Biochemist: Which surface of Diabrotica thioredoxin does this nanobody cover?

Target: MLIEIENKADLQNRLKEAGDSLVILEFIASWCGPCKMIGPKVEQLAKRFQDILFFRIDVDEFEDISLQYEVTSMPTFVFMQNNETLETLIGANSEKLVQAVNTYYSLSD

Starting nanobody: QVQLQESGGGLVQPGGSLRLSCAASGRTLSSNFNSWFRQAPGKEREFVAVANWRSGDIFYADSVQGRFTVSRDDAKNTVYLQMNSLKPEDTAVYYCAIEDEDGEAGFYAYWGQGTQVTVSS

Predicted structure:
Amino acid sequence: MLIEIENKADLQNRLKEAGDSLVILEFIASWCGPCKMIGPKVEQLAKRFQDILFFRIDVDEFEDISLQYEVTSMPTFVFMQNNETLETLIGANSEKLVQAVNTYYSLSD
Amino acid sequence: QVQLQESGGGLVQPGGSLRLSCAASGRTLSSNFNSWFRQAPGKEREFVAVANWRSGDIFYADSVQGRFTVSRDDAKNTVYLQMNSLKPEDTAVYYCAIEDEDGEAGFYAYWGQGTQVTVSS
Repeated sequence: MLIEIENKADLQNRLKEAGDSLVILEFIASWCGPCKMIGPKVEQLAKRFQDILFFRIDVDEFEDISLQYEVTSMPTFVFMQNNETLETLIGANSEKLVQAVNTYYSLSD
Repeated sequence: QVQLQESGGGLVQPGGSLRLSCAASGRTLSSNFNSWFRQAPGKEREFVAVANWRSGDIFYADSVQGRFTVSRDDAKNTVYLQMNSLKPEDTAVYYCAIEDEDGEAGFYAYWGQGTQVTVSS
């Protein structure tokens, strides 16, 4: 399930509501070519894995969030469960993204 | 030091064609992401196209799909944007960019200075 984050309070509430669900934070920007290229794959994964929570965060609108997660390049994917970071993937590598989703989904199942 | 230089812009009539070039120095294009963006007066920068030269994947904005084609010449370390069936709304300064080979767009991705394309009768 893909959710576009509206503000920091929205993110905090959604993380609290996530419970034990696998959460993937996707940090993007409108000026990011690689973000545009991987976007369709992220949408495909979100449809396939309905019980995984994908939170899309625009770094230009939410500088405080991007600073908290130390994001300096896009796209960045932060895998989380129970408010703990499991792994951070940097860059638009679709194969690595799919592998990480499958790995952490099977561990959480 | 990575430098990008766009060229090939100009004035063209609607329905016409132009080919933009982006010559790179200081970095090889063959294993990188290459993007094209454009900016019309008074508007925000708009995505046009992105290529992953390692995988061969290319993605276009809906507004240019079927009319624009990205290609490269490795011997010249140059990427191209072939623009066909040009419309007045394609009028803009066109910028090329090179992103990291891992597909990262950091704050300081390498950008050219831009080349003006004007589509007018």

Structural biologist: It covers the target's active-site segment, Trp31 to Pro34, the adjoining helix bearing Lys36, Met37 and Pro40, and the stretches around Met74 and Ala92. Numbering is sequential along each chain, without an antibody scheme. All structures, and the effect of every replacement, are inferred from predictions rather than measured.

Biochemist: The starting nanobody is our baseline. What do p.Phe33Ile and p.Phe59Glu do to it?

Structural biologist: Computed binding goes down sharply, and no reliable pose emerges. Phe33 in CDR1 and Phe59 in CDR2 flank target Met37, the latter also covering Lys36 and Pro40. Losing both rings probably strips this largely nonpolar patch of its cover.

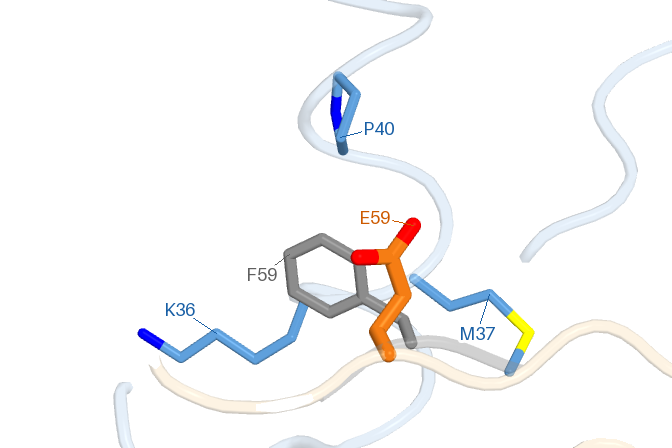
p.Phe59Glu beside target Lys36, Met37 and Pro40, with the old side chain gray, the new one orange and target residues blue. Here and below, any dashes link polar atoms that lie close in one sampled model; the discussion ignores those that don't recur across predictions.

Biochemist: And p.Ser35Lys, in CDR1?

Structural biologist: That brings a large drop in computed binding, leaving the placement uncertain. The serine only grazes target Gly33 and Pro34, where a long, charged lysine may lack room.

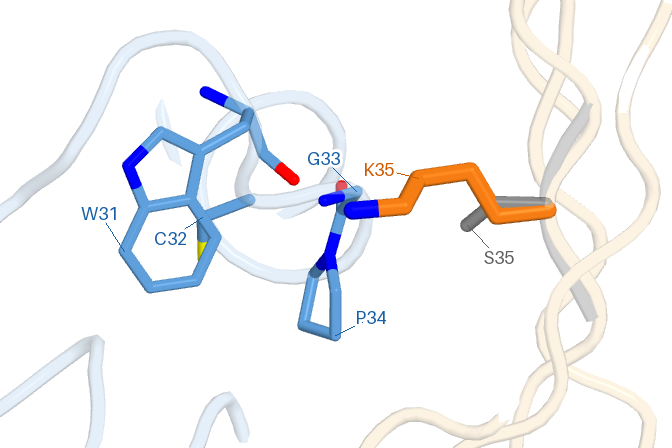
p.Ser35Lys, overlaid on the earlier pose, near target Trp31 to Pro34.

Biochemist: What about p.Phe33Arg, p.Ile58Val and p.Gly103Pro?

Structural biologist: Computed binding goes far down, with no dependable pose. Arginine puts a charge where the ring met target Pro34, Met37 and Ala92. Proline lacks an amide hydrogen and could disrupt the backbone bond from Gly103, in CDR3, to target Ala92. Ile58 was marginal.

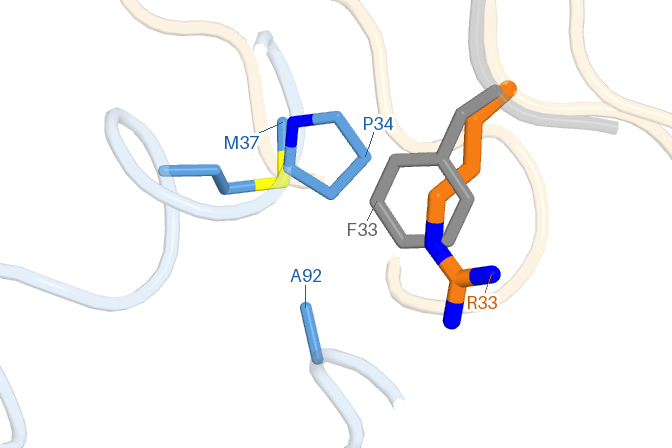
p.Phe33Arg, overlaid on the earlier pose, near target Pro34, Met37 and Ala92.

Biochemist: How does p.Asn52Tyr fare?

Structural biologist: Down goes computed binding, steeply, and the pose is unresolved. Asn52 in CDR2 rests against target Met37, so a ring may be too bulky there.

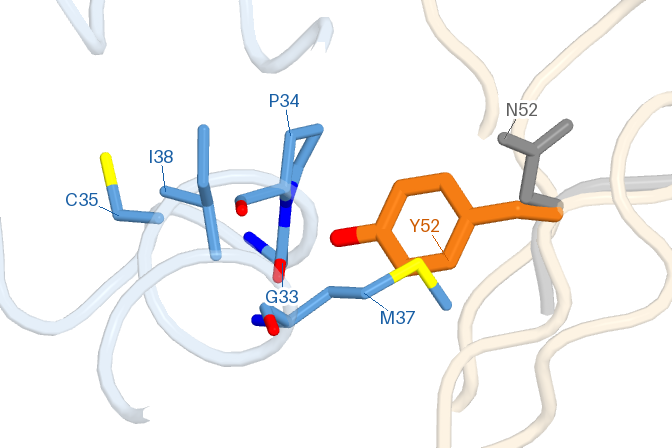
p.Asn52Tyr, overlaid on the earlier pose, near target Pro34, Met37 and Ile38.

Biochemist: In CDR3, what of p.Glu99Tyr, p.Gly103Ala and p.Ala105Thr?

Structural biologist: Computed binding goes down. Tyr99 keeps the contact with target Pro34 and adds a hydrogen bond to the Gly33 backbone. But positions 103 and 105 lose their backbone bonds to target Ala92 and Met74, which may outweigh that gain.

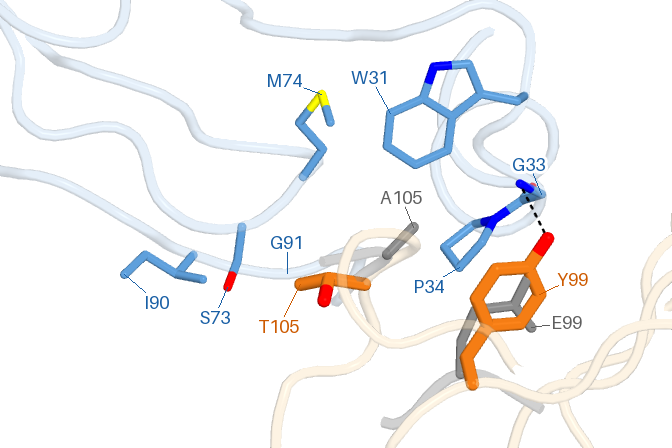
p.Glu99Tyr and p.Ala105Thr among target Gly33, Pro34, Ser73 and Met74.

Biochemist: In CDR2, p.Val50Phe with p.Asp57Thr?

Structural biologist: The pair sends computed binding far down, without a trustworthy pose. Both original residues touch target Met37, and Val50 also meets Gly33. Crowding by phenylalanine is plausible, though unproven.

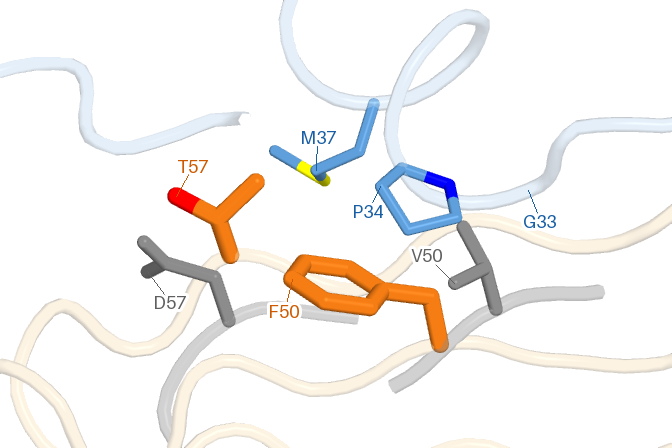
p.Val50Phe and p.Asp57Thr beside target Gly33, Pro34 and Met37.

Biochemist: What happens with p.Glu104Ser?

Structural biologist: Computed binding goes up, making this the baseline. Serine keeps the hydrogen bond from this CDR3 position to target Ser73 but gives up glutamate's packing against Ser73 and Ile90. Those contacts alone don't explain the gain.

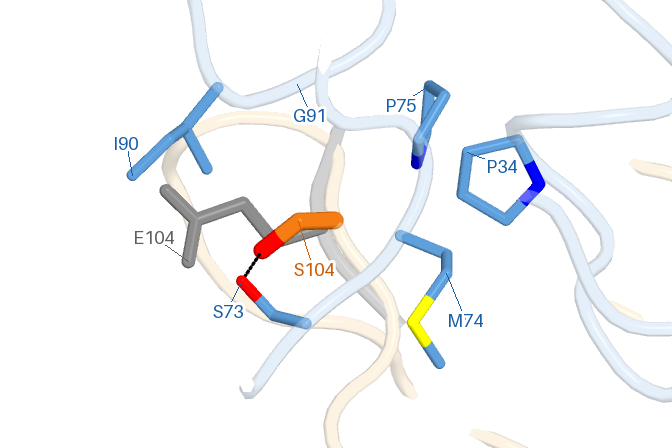
p.Glu104Ser near target Ser73, Met74 and Ile90.

Biochemist: With Ser104 in place, what about p.Asp57Leu, p.Asp102Ser and p.Phe107Glu?

Structural biologist: Computed binding goes down heavily, and no convincing pose remains. Asp57 touched target Met37, while Asp102 hardly engaged. Phe107 in CDR3 lay against target Trp31, Val59, Thr72 and Met74, a mostly hydrophobic site that may disfavor a carboxylate.

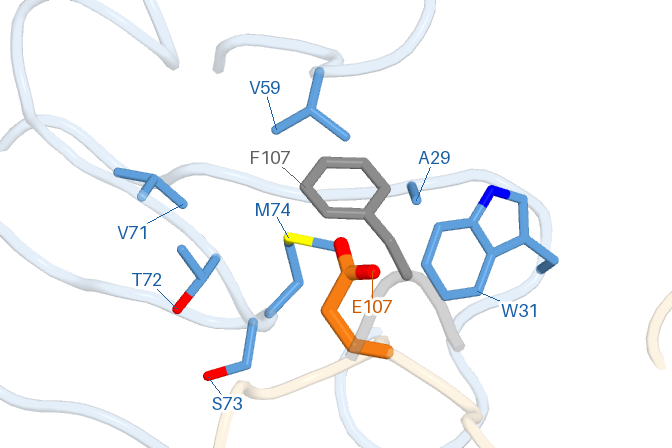
p.Phe107Glu, overlaid on the earlier pose, near target Trp31, Val59, Thr72 and Met74.

Biochemist: And p.Phe33Tyr, p.Asn52Leu and p.Ile58Phe?

Structural biologist: Computed binding takes a large step down, with the pose in doubt. All three positions border target Met37, position 58 only loosely. Their combined bulk may crowd it.

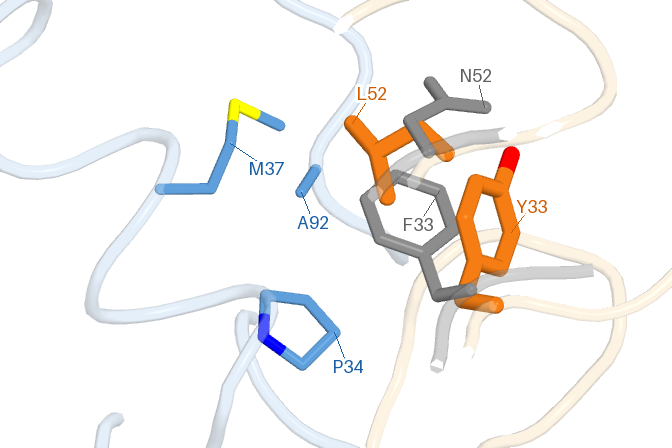
p.Phe33Tyr and p.Asn52Leu beside target Pro34, Met37 and Ala92.

Biochemist: What about p.Glu99Tyr, p.Gly106Ala and p.Phe107Lys?

Structural biologist: Up goes computed binding, and all three join the baseline. Tyr99 spreads across target Trp31 to Pro34, hydrogen bonding to the Trp31 and Gly33 backbones. Ala106 gains a backbone bond to target Met74, while Lys107 lies against Thr72 and Ser73. Ser104 takes over from Gly103 in bonding to target Ala92. The loop seems to resettle, so credit belongs to the set.

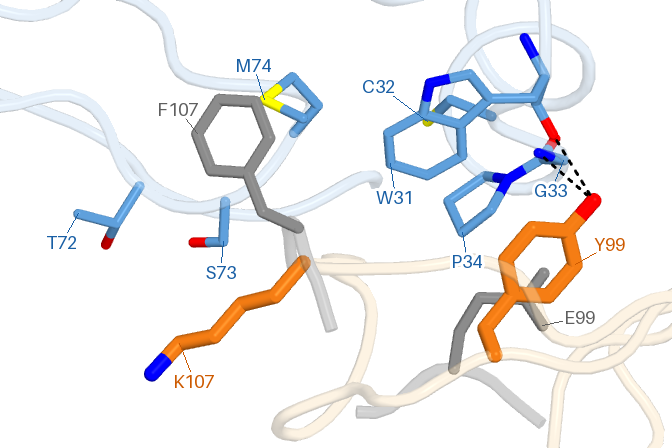
p.Phe107Lys and p.Glu99Tyr near target Trp31 to Pro34, Thr72 and Ser73.

Biochemist: How about p.Phe33Met alone?

Structural biologist: Computed binding goes down a long way. Methionine still touches target Pro34 and Met37, but Tyr99 loses its hold on Trp31 and Cys32. A rigid ring at 33 may help position CDR3.

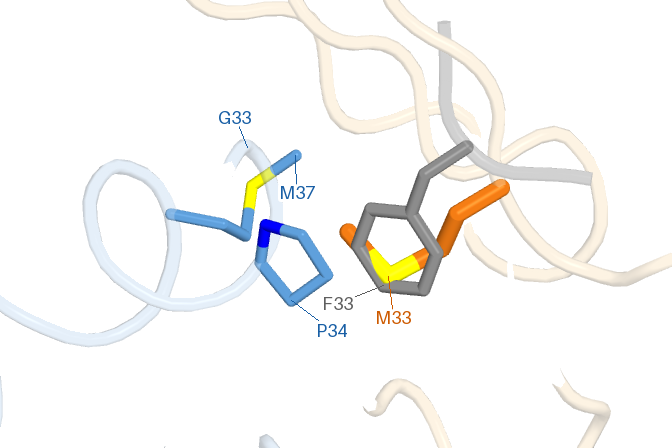
p.Phe33Met beside target Gly33, Pro34 and Met37.

Biochemist: And p.Asp57Glu with p.Ser104Gly?

Structural biologist: Computed binding is essentially unchanged, so the baseline stays. Glu57 still touches target Met37. Gly104 loses the packing on target Gly91 and Ala92 but keeps the backbone-to-backbone bond to Ala92, which needs no side chain.

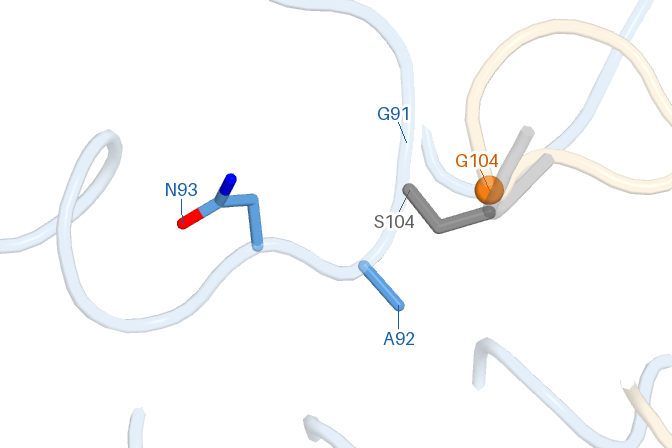
p.Ser104Gly near target Gly91, Ala92 and Asn93.

Biochemist: What does p.Phe33Tyr do by itself?

Structural biologist: Computed binding holds level, and Phe33 is retained. Tyrosine meets the same target Pro34 and Met37, supporting the idea that an aromatic ring matters here.

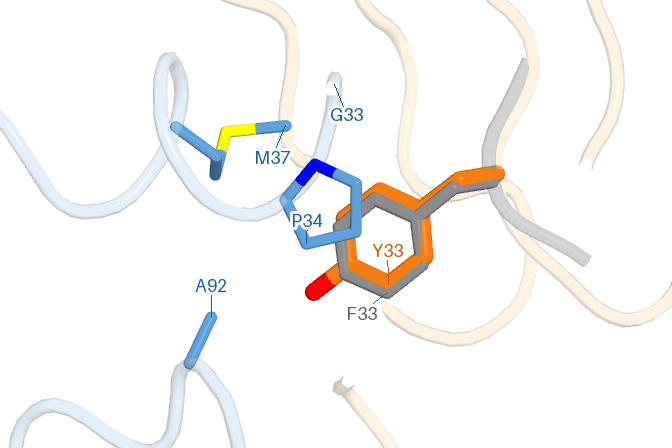
p.Phe33Tyr beside target Pro34, Met37 and Ala92.

Biochemist: In CDR3, what follows from p.Tyr99Phe, p.Lys107Thr and p.Tyr108Asn?

Structural biologist: They take computed binding down. Without the hydroxyl, Phe99 forms no hydrogen bonds to target Trp31 or Gly33, a likely contributor. Thr107 no longer reaches target Thr72, and position 108 remains peripheral.

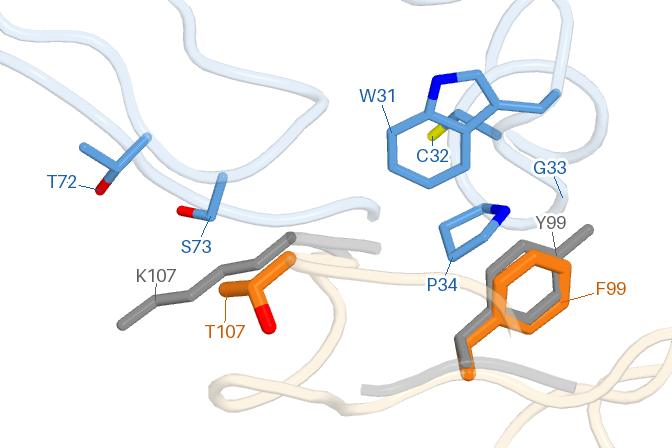
p.Tyr99Phe and p.Lys107Thr near target Trp31 to Pro34, Thr72 and Ser73.

Biochemist: And p.Phe59Glu with p.Tyr99Trp?

Structural biologist: Computed binding goes down markedly. Trp99 covers the same target residues as tyrosine but lacks its hydrogen bonds. Glu59 touches target Met37 instead of Lys36 and Pro40, and Ser104 releases Ala92. Either replacement could be responsible.

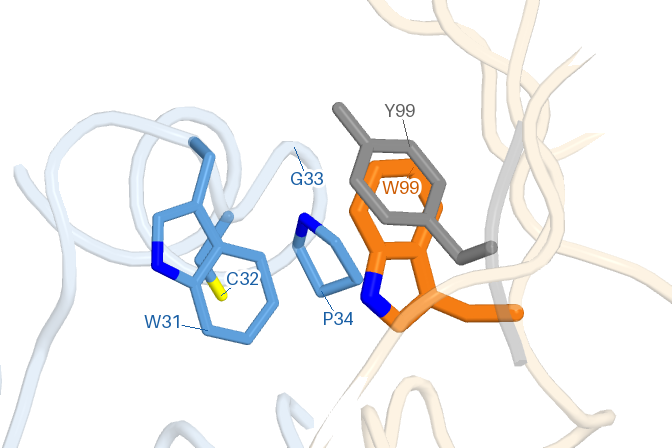
p.Tyr99Trp against target Trp31 to Pro34.

Biochemist: What about p.Ala105Thr and p.Lys107Glu?

Structural biologist: The result is a steep fall in computed binding. Thr105 gains hydrogen bonds to target Met74, yet Glu107 leaves Thr72 and Ser73, and Tyr99 stops packing against Trp31 and Cys32. The new bonds may come at the rest of the loop's expense.

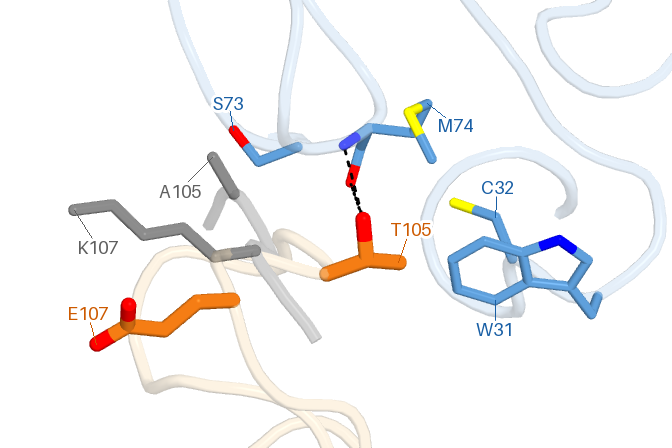
p.Ala105Thr and p.Lys107Glu near target Trp31, Cys32, Ser73 and Met74, with the old binder overlaid on the new pose.

Biochemist: And p.Ser104Glu with p.Ala109Val?

Structural biologist: Computed binding goes up, and both enter the baseline. The restored glutamate keeps the backbone bond to target Ala92 and hydrogen bonds to Asn93, while Asp102 now bonds to target Ser73. Val109, like alanine, rests on target Trp31. Glutamate's value may depend on how the loop sits, though valine could account for the gain.

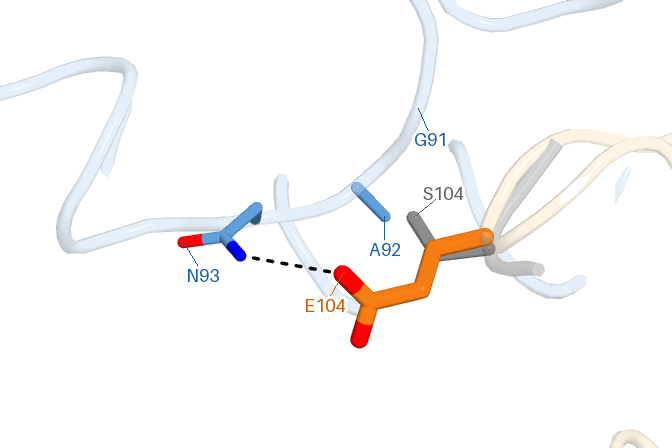
p.Ser104Glu beside target Gly91, Ala92 and Asn93.

Biochemist: What of p.Tyr99Ile and p.Tyr108Phe?

Structural biologist: Computed binding goes substantially down. Ile99 touches only target Trp31 and Pro34, without hydrogen bonds, and the loop's bonds to Ser73 and Asn93 disappear too. Position 108 still just brushes Trp31, so losing Tyr99 is the likelier cause.

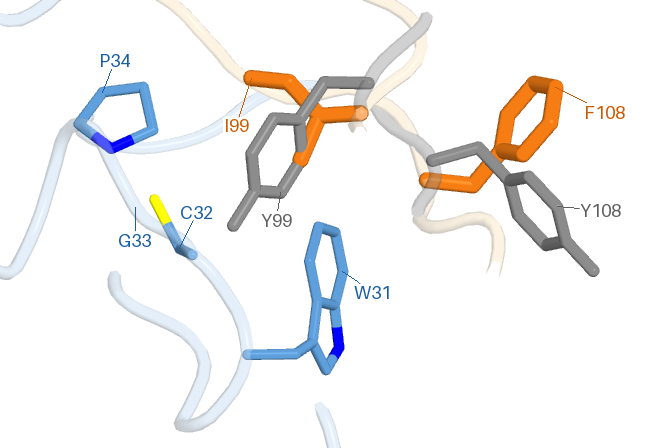
p.Tyr99Ile and p.Tyr108Phe near target Trp31 to Pro34.

Biochemist: Which design comes out best overall?

Structural biologist: The baseline carrying p.Glu99Tyr, p.Gly106Ala, p.Phe107Lys and p.Ala109Val, with position 104 back to glutamate. Its computed binding is far above the start's, and its interface is confidently predicted.

Final nanobody: QVQLQESGGGLVQPGGSLRLSCAASGRTLSSNFNSWFRQAPGKEREFVAVANWRSGDIFYADSVQGRFTVSRDDAKNTVYLQMNSLKPEDTAVYYCAIYDEDGEAAKYVYWGQGTQVTVSS

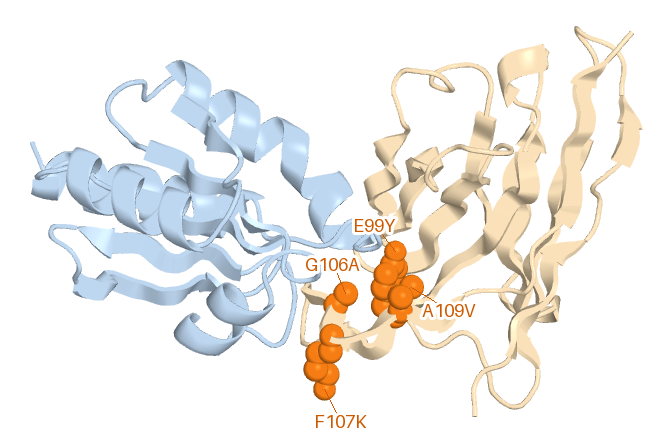
The final complex, with the target pale blue, the nanobody pale orange and side chains differing from the start as orange spheres.

Biochemist: So what does this target want from a binder?

Structural biologist: The predictions favor tyrosine at nanobody position 99, its ring covering target Trp31 to Pro34 and its hydroxyl available to the backbone. Around target Met37, they favor an aromatic residue at 33, Phe59, and compact Val50 and Asn52. In CDR3, they favor small Ala105 and Ala106 along target Met74, Lys107 by Ser73, Val109 on Trp31, and Glu104 bonding to Ala92 and Asn93.

They argue against lysine at 35, a ring at 52 and nonaromatic residues at 33. Glutamate at 59 or 107 and threonine at 105 also look worth avoiding, although those appear only alongside other replacements.